Side-chain swaps in an antibody Fv modelled against a PilZ domain-containing protein

The target is a PilZ domain-containing protein, with the sequence: MDERRDKARHRVLKAGTIEFGGGAIDCTVRNLSDTGAALDVTSPVGIPEHFTLFVQADGTHLSCTVIWRKEKRIGVRFG

The starting Fv, with heavy (HC) and light (LC) chains each numbered sequentially, is: VH: EVQLVQSGAEVKKPGSSVKVSCKASGGTFRKNFISWVRQAPGQGLEWMGVINVATGTTDYAQKFQGRVTITADESTSTAYMELSSLRSEDTAVYYCARAPATYDSTVLDYWGQGTLVTVSS VL: NFMLTQPHSVSESPGKTVTISCTRSSGSIDSKSVQWYQQRPGSAPTTVIYRGSNRPSGVPDRFSGSIDSSSNSASLTISGLKTEDEADYYCQSSDDDTDRAVFGGGTKLTVL

Co-folded model of the target and the binder:
Amino acid sequence: MDERRDKARHRVLKAGTIEFGGGAIDCTVRNLSDTGAALDVTSPVGIPEHFTLFVQADGTHLSCTVIWRKEKRIGVRFG
Amino acid sequence: EVQLVQSGAEVKKPGSSVKVSCKASGGTFRKNFISWVRQAPGQGLEWMGVINVATGTTDYAQKFQGRVTITADESTSTAYMELSSLRSEDTAVYYCARAPATYDSTVLDYWGQGTLVTVSS
Amino acid sequence: NFMLTQPHSVSESPGKTVTISCTRSSGSIDSKSVQWYQQRPGSAPTTVIYRGSNRPSGVPDRFSGSIDSSSNSASLTISGLKTEDEADYYCQSSDDDTDRAVFGGGTKLTVL
Repeated sequence: MDERRDKARHRVLKAGTIEFGGGAIDCTVRNLSDTGAALDVTSPVGIPEHFTLFVQADGTHLSCTVIWRKEKRIGVRFG
Repeated sequence: EVQLVQSGAEVKKPGSSVKVSCKASGGTFRKNFISWVRQAPGQGLEWMGVINVATGTTDYAQKFQGRVTITADESTSTAYMELSSLRSEDTAVYYCARAPATYDSTVLDYWGQGTLVTVSS
Repeated sequence: NFMLTQPHSVSESPGKTVTISCTRSSGSIDSKSVQWYQQRPGSAPTTVIYRGSNRPSGVPDRFSGSIDSSSNSASLTISGLKTEDEADYYCQSSDDDTDRAVFGGGTKLTVL
């Protein structure tokens, strides 16, 4: 996977919601770019590989594909 | 109405720690960031750090990295800022402020009344 | 990192208009990232402008914010000055690259 999240990044934290058919999980959106983001979560358990991210401050819904998972953080690509 | 009520003034010795509380009422605590900002006597405002209450995610100003810890207790709607290894230069009024989720974490809408922390030998 | 530079003080007569500048030292100022706070003596700050030009509920429309890209600055303009406007004013912006929140040094407004 080509990791382009570093281009035009914003370090300002935003509140987000990971939305999928089985639930909704609060997250913190960081390193938001045109192509992806890092999402801080309390636990990555139960988060599917594909979901919709709602970014509260922007009022936008973004289709996400999980690229990587860490203990309390997941990396996503949009589209 | 949203209110942020902070703990009372403290007098501390150099080398000790202080923990200031910030109790929120009149709004949804979980859906906000809480930021901490200090102001030394006669000086301007200085951002210290922020927490996303929903996830526990923190971000700290480089100057305070390693000395500041920001936490939140959702069950009591209270955020905390702990500053360790206090020096006389840490004498300041410490404010908590809310950043609602409808904005990013840097847009502060409601401020606590402030907590004076005096560090003296 | 960047700095936000404000004049130390400004003064103007009641009923007149004052403008307080806030100049960013490096990187481009973003119209959606600038806040202004008012702090009256002995009080906590309150927000008078957010995201460049928006007023919170209860802030009079005589307070306005603007951005000048050519000078890389933001401005707070207060028209119809009242004695109650006498306060310290801080601009604040965020750093998309390195830092999170940066305050200007503050401007003391005196209403004579």

All structures and outcomes here are predicted by computation, and none comes from an assay.

Trial 1 swaps LC aspartate 95 to tyrosine in CDR-L3, where the aspartate grazes target Val12. Should the binder carry this swap, its predicted affinity falls, so the starting design remains the parent, the best design so far. The tyrosine finds no lasting contact, and LC Asp96 loses its hydrogen bond and packing with target His10, suggesting a disturbed loop.

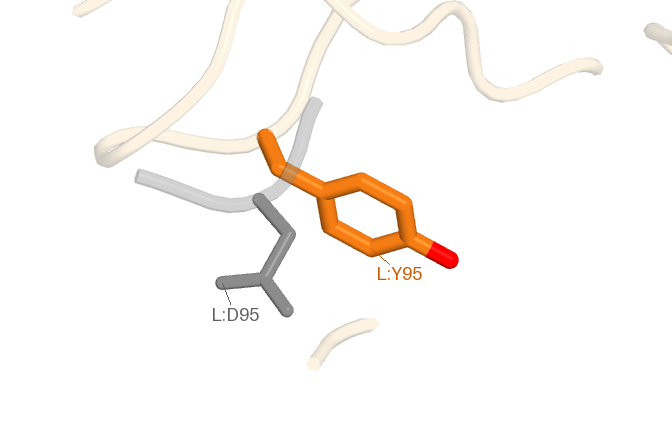
LC aspartate 95 to tyrosine, old side chain gray and new orange, with no target residue (blue in other close-ups) near enough to draw. Only one of the repeated predictions is pictured each time, with dashes for its possible hydrogen bonds; the text goes by what most predictions agree on, which may be fewer bonds.

Trial 2 swaps HC threonine 57 to serine in CDR-H2. The threonine packs against and hydrogen-bonds to target Thr28 and Asp40. Computationally, the variant binds more favorably than the parent and replaces it. Serine keeps the same contacts, which leaves the gain unexplained, although shedding the methyl group may let the hydroxyl settle more easily.

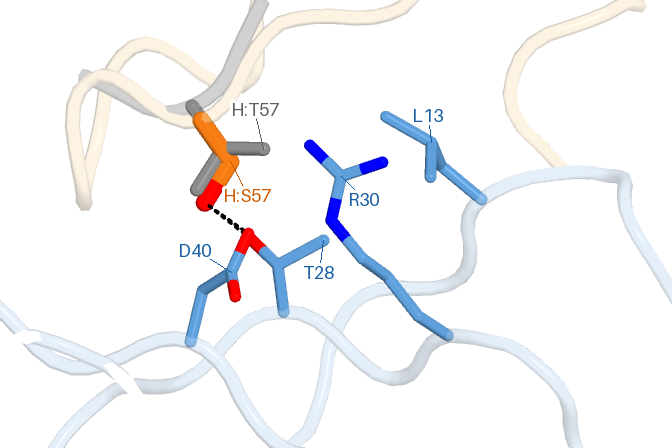
HC threonine 57 to serine, with target Leu13, Thr28, Arg30 and Asp40.

Trial 3 swaps HC serine 57 to valine, removing the hydroxyl bonded to target Thr28 and Asp40. This variant's predicted binding is far weaker than the parent's. No reliable pose emerges, but valine's side chain cannot form hydrogen bonds and probably suits this polar patch poorly.

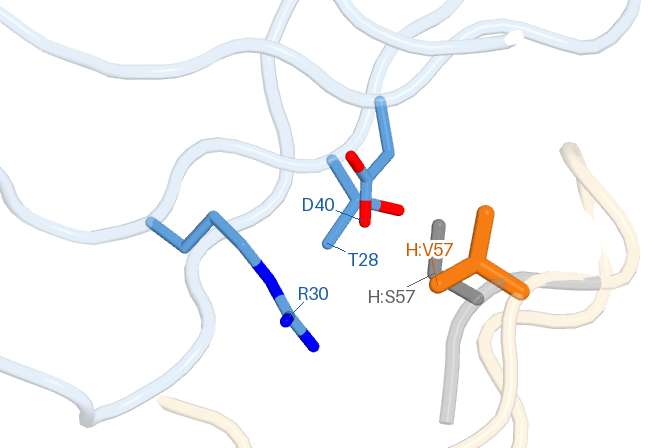
HC serine 57 to valine, with target Thr28, Arg30 and Asp40.

Trial 4 swaps HC phenylalanine 33 to methionine in CDR-H1, where the ring lies against target Leu13, Lys14 and Ala15. In this variant, the modelled interaction is weakened. Methionine reaches the same residues, so the difference may lie in fit, a flexible chain covering them less well than a flat ring.

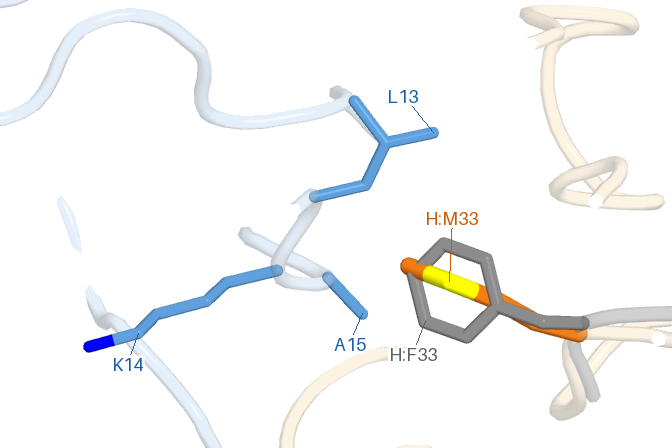
HC phenylalanine 33 to methionine, with target Leu13, Lys14 and Ala15.

Trial 5 makes two CDR-H3 swaps, HC threonine 102 to serine and HC serine 105 to proline. The threonine brushes target Gln56 and Ala57, while HC Ser105 packs against target Leu13 and hydrogen-bonds to its backbone. With both swaps, predicted affinity rises, and the pair is carried forward. HC Ser102 stays in light contact, and HC Pro105 keeps the packing without the hydrogen bonds. LC Asp97 gains contacts with target His10 and Arg11, while some HC packing against target Val12 and Leu13 is lost. Proline may stiffen the loop, but neither swap can be credited alone.

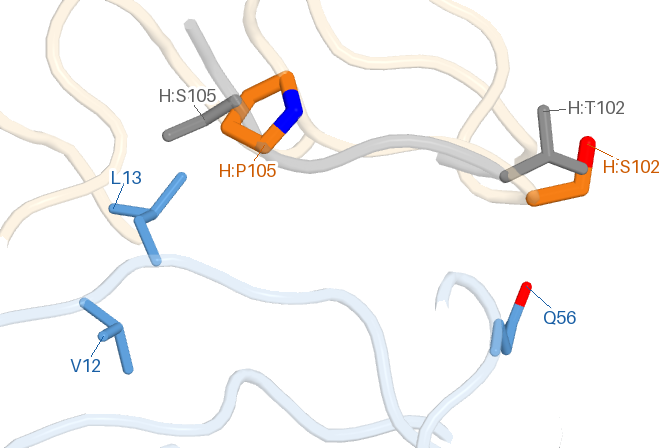
HC threonine 102 to serine and serine 105 to proline, with target Val12, Leu13 and Gln56.

Trial 6 swaps HC tyrosine 103 to tryptophan, at a CDR-H3 position that only skims target Ala57. Computationally, this binder compares unfavorably with the parent. Tryptophan makes the same marginal contact, so the contacts do not explain the loss.

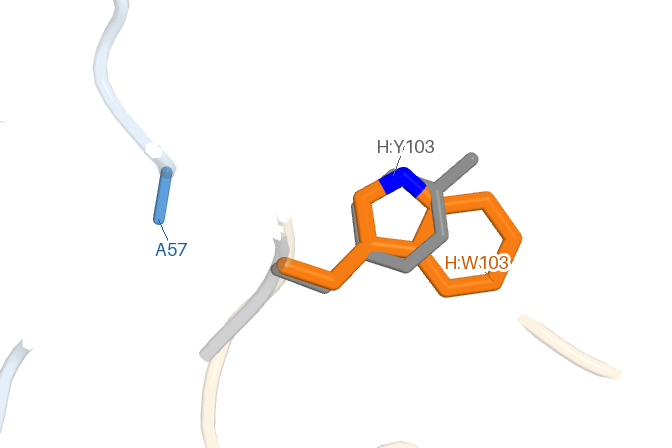
HC tyrosine 103 to tryptophan, with target Ala57.

Trial 7 swaps HC serine 57 to alanine, where the serine bonds to target Thr28 and Asp40. The alanine variant's computed binding is much weaker than the parent's. Alanine retains only the packing against target Thr28, while HC Thr55 gains packing against target Asp26. Since only the hydroxyl is removed, its hydrogen bonds are probably what matters.

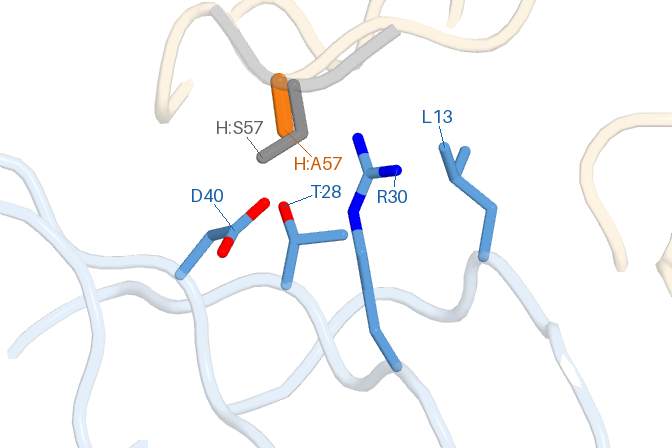
HC serine 57 to alanine, with target Leu13, Thr28, Arg30 and Asp40.

Trial 8 swaps HC arginine 30 to glutamate in CDR-H1, where the arginine forms a salt bridge with target Asp26. In this variant, the predicted interaction is greatly weakened. Glutamate holds no stable contact, and a new backbone hydrogen bond between LC Thr98 and target Arg11 does not compensate. Reversing the charge likely turns attraction into repulsion.

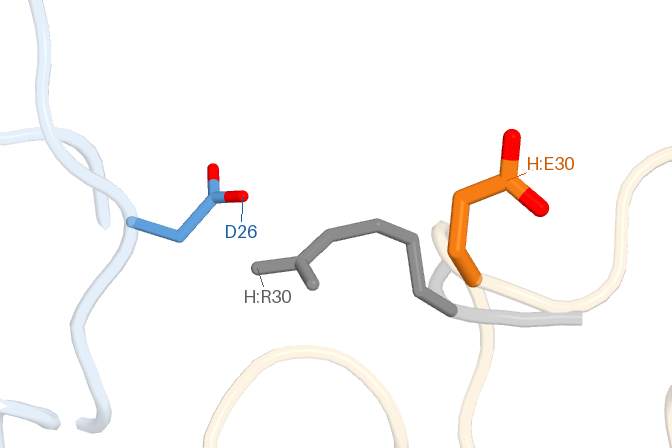
HC arginine 30 to glutamate, with target Asp26.

Trial 9 swaps HC serine 102 to glycine, where the serine lightly touches target Gln56 and Ala57. Should the binder carry glycine here, its expected affinity falls steeply. The complex cannot be modelled with confidence. With so little direct contact at stake, added flexibility in CDR-H3 is a plausible cause.

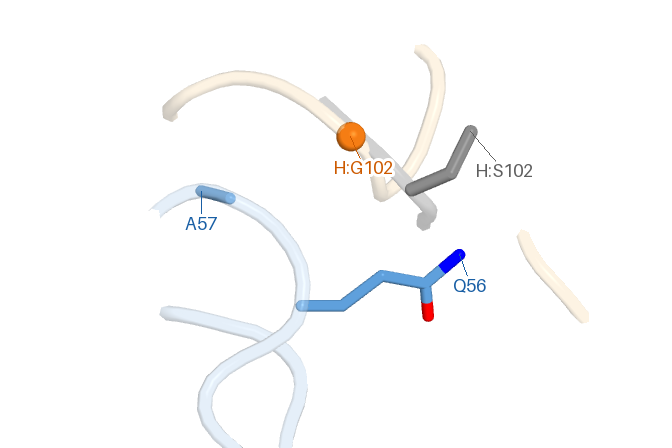
HC serine 102 to glycine, with target Gln56 and Ala57.

Trial 10 swaps HC tyrosine 103 to arginine, replacing the ring that skims target Ala57. Computationally, the variant binds more favorably and becomes the parent. Arginine also just reaches that alanine, while LC Thr98 gains packing against target Arg11 and HC Pro105 loses its packing against target Leu13. The contacts give no clear explanation, though longer-range attraction to target Asp58 is conceivable.

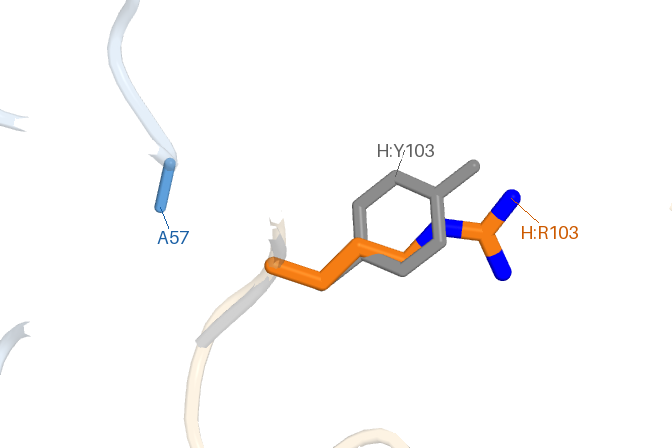
HC tyrosine 103 to arginine, with target Ala57.

Trial 11 swaps HC phenylalanine 33 to tyrosine, adding a hydroxyl to the ring that covers target Leu13, Lys14 and Ala15. This variant's modelled binding is far weaker than the parent's. Tyrosine hydrogen-bonds to the backbone of target Ala15 but packs only against target Leu13. Accommodating the hydroxyl seems to shift the ring off its seat.

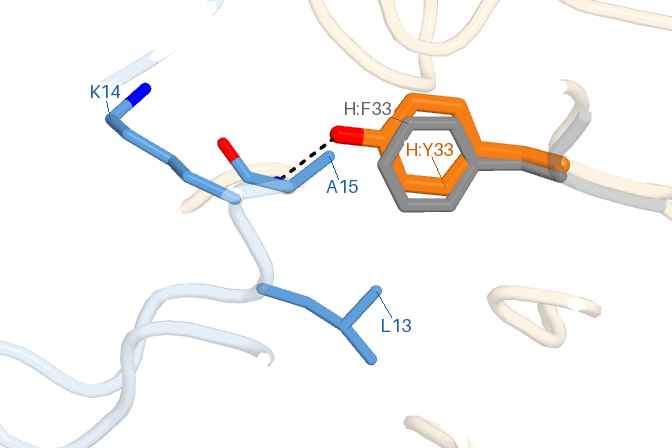
HC phenylalanine 33 to tyrosine, with target Leu13, Lys14 and Ala15.

Trial 12 swaps HC threonine 55 to arginine in CDR-H2. The threonine rests against target Cys27 and hydrogen-bonds to target Thr28. In this variant, the computed interaction is severely weakened. There is no trustworthy pose to inspect, but arginine is probably too long for a place where the loop closely approaches the target strand.

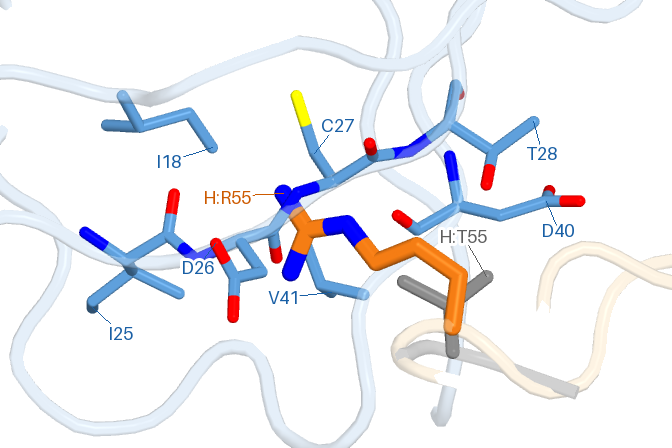
HC threonine 55 to arginine, overlaid on the parent's pose, with target residues including Asp26, Cys27, Thr28 and Asp40.

Trial 13 swaps LC aspartate 99 to serine in CDR-L3. In the parent, the aspartate packs against target Val12 and Lys14, forms a salt bridge with that lysine and hydrogen-bonds to the backbone of target Leu13. With serine here, predicted affinity falls. The hydrogen bond and some packing survive, but the salt bridge goes, which likely accounts for the decline. HC Val50 and LC Thr98 also lose their packing against target Leu13 and Arg11, respectively.

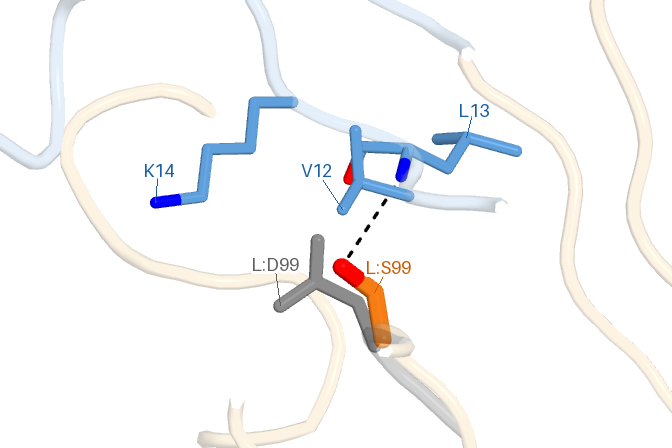
LC aspartate 99 to serine, with target Val12, Leu13 and Lys14.

Trial 14 swaps HC asparagine 52 to histidine in CDR-H2, where the asparagine hydrogen-bonds to target Thr28. Computationally, this binder compares favorably with the parent and takes its place. Histidine keeps the bond and adds packing against target Ala15 and Thr28. HC Ser57 trades its hydrogen bond to target Thr28 for one to target Arg30, and HC Val50 comes away from target Leu13. The compact polar ring appears to fill space without sacrificing bonding.

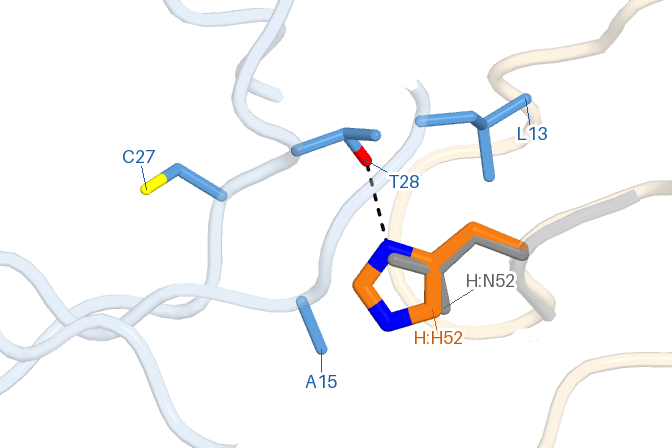
HC asparagine 52 to histidine, with target Leu13, Ala15, Cys27 and Thr28.

Trial 15 swaps HC serine 57 to tyrosine. The serine now packs against target Thr28 and Asp40 and hydrogen-bonds to target Arg30 and Asp40. The variant's predicted binding is far weaker than the parent's. Its pose is uncertain, but a hydroxyl at the end of a bulky ring presumably cannot sit where serine's does.

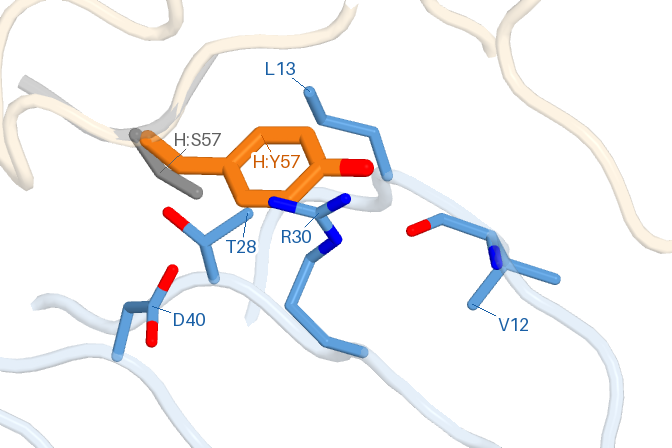
HC serine 57 to tyrosine, overlaid on the parent's pose, with target residues including Thr28, Arg30 and Asp40.

Trial 16 swaps HC histidine 52 to tryptophan. The histidine lies against target Ala15 and Thr28 and hydrogen-bonds to the latter. In this variant, the modelled interaction is greatly weakened. Tryptophan keeps the packing but bonds to the backbone of target Cys27 instead. HC Ser57 switches a hydrogen bond from target Arg30 back to Thr28 and stops packing against target Asp40, suggesting that the larger ring displaces the loop.

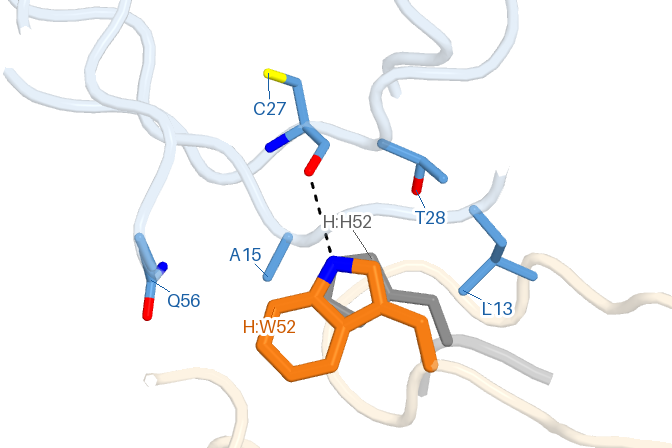
HC histidine 52 to tryptophan, with target residues including Ala15, Cys27 and Thr28.

Trial 17 swaps HC serine 57 to glycine, deleting the side chain that engages target Thr28, Arg30 and Asp40. Should the binder carry this swap, its expected affinity drops sharply. Glycine hardly reaches those residues, again pointing to a need for a short hydroxyl-bearing side chain.

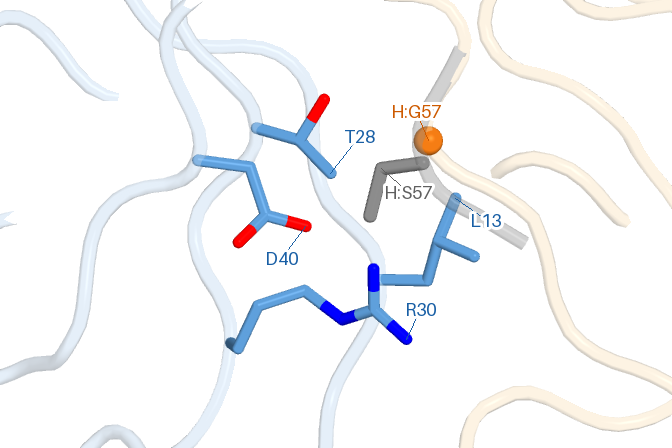
HC serine 57 to glycine, with target Leu13, Thr28, Arg30 and Asp40.

Trial 18 swaps HC histidine 52 to leucine, replacing the ring that contacts target Ala15 and bonds to target Thr28. Computationally, the variant binds far less favorably than the parent. Leucine packs against both residues without a hydrogen bond. HC Ser57 changes contacts as it does beside tryptophan, and HC Phe33 loses its packing against target Ala15. Packing alone therefore seems insufficient here.

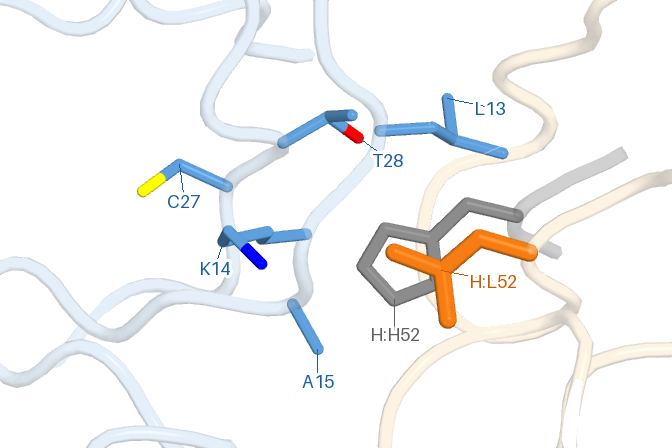
HC histidine 52 to leucine, with target residues including Ala15, Cys27 and Thr28.

The best design overall comes from trial 14 and is predicted to bind far better than the start, with a confidently modelled interface. Its swaps are all in the HC: asparagine 52 to histidine, threonine 57 to serine, threonine 102 to serine, tyrosine 103 to arginine and serine 105 to proline.

Its sequence is: VH: EVQLVQSGAEVKKPGSSVKVSCKASGGTFRKNFISWVRQAPGQGLEWMGVIHVATGSTDYAQKFQGRVTITADESTSTAYMELSSLRSEDTAVYYCARAPASRDPTVLDYWGQGTLVTVSS VL: NFMLTQPHSVSESPGKTVTISCTRSSGSIDSKSVQWYQQRPGSAPTTVIYRGSNRPSGVPDRFSGSIDSSSNSASLTISGLKTEDEADYYCQSSDDDTDRAVFGGGTKLTVL

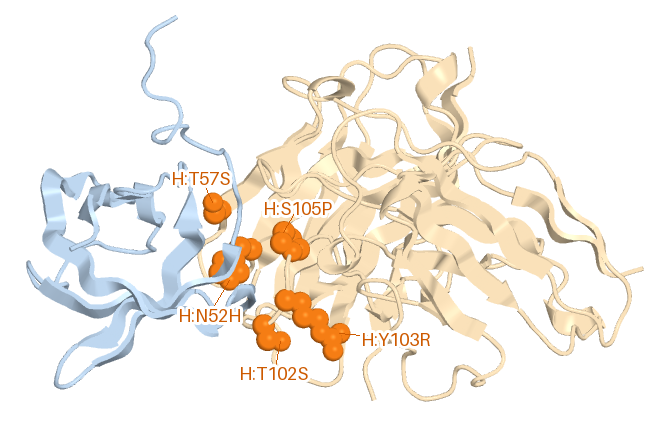
The final complex, target pale blue and binder pale orange, with side chains that differ from the start as orange spheres.

The predictions favor a binder that meets target Thr28, Arg30 and Asp40 with compact hydrogen-bonding side chains in CDR-H2: histidine at HC 52, threonine at HC 55 and serine at HC 57. They favor phenylalanine at HC 33 across target Leu13 to Ala15, along with complementary charges, HC Arg30 facing target Asp26 and LC Asp99 facing target Lys14. In CDR-H3 they prefer HC Arg103 and the pair of HC Ser102 and Pro105, for less certain reasons. They disfavor losing the hydroxyl or adding bulk at HC 57, nonpolar or oversized residues at HC 52, arginine at HC 55, tyrosine or methionine at HC 33, and breaking either salt bridge. Even at the margins of the interface, they argue against glycine at HC 102, tryptophan at HC 103 and tyrosine at LC 95.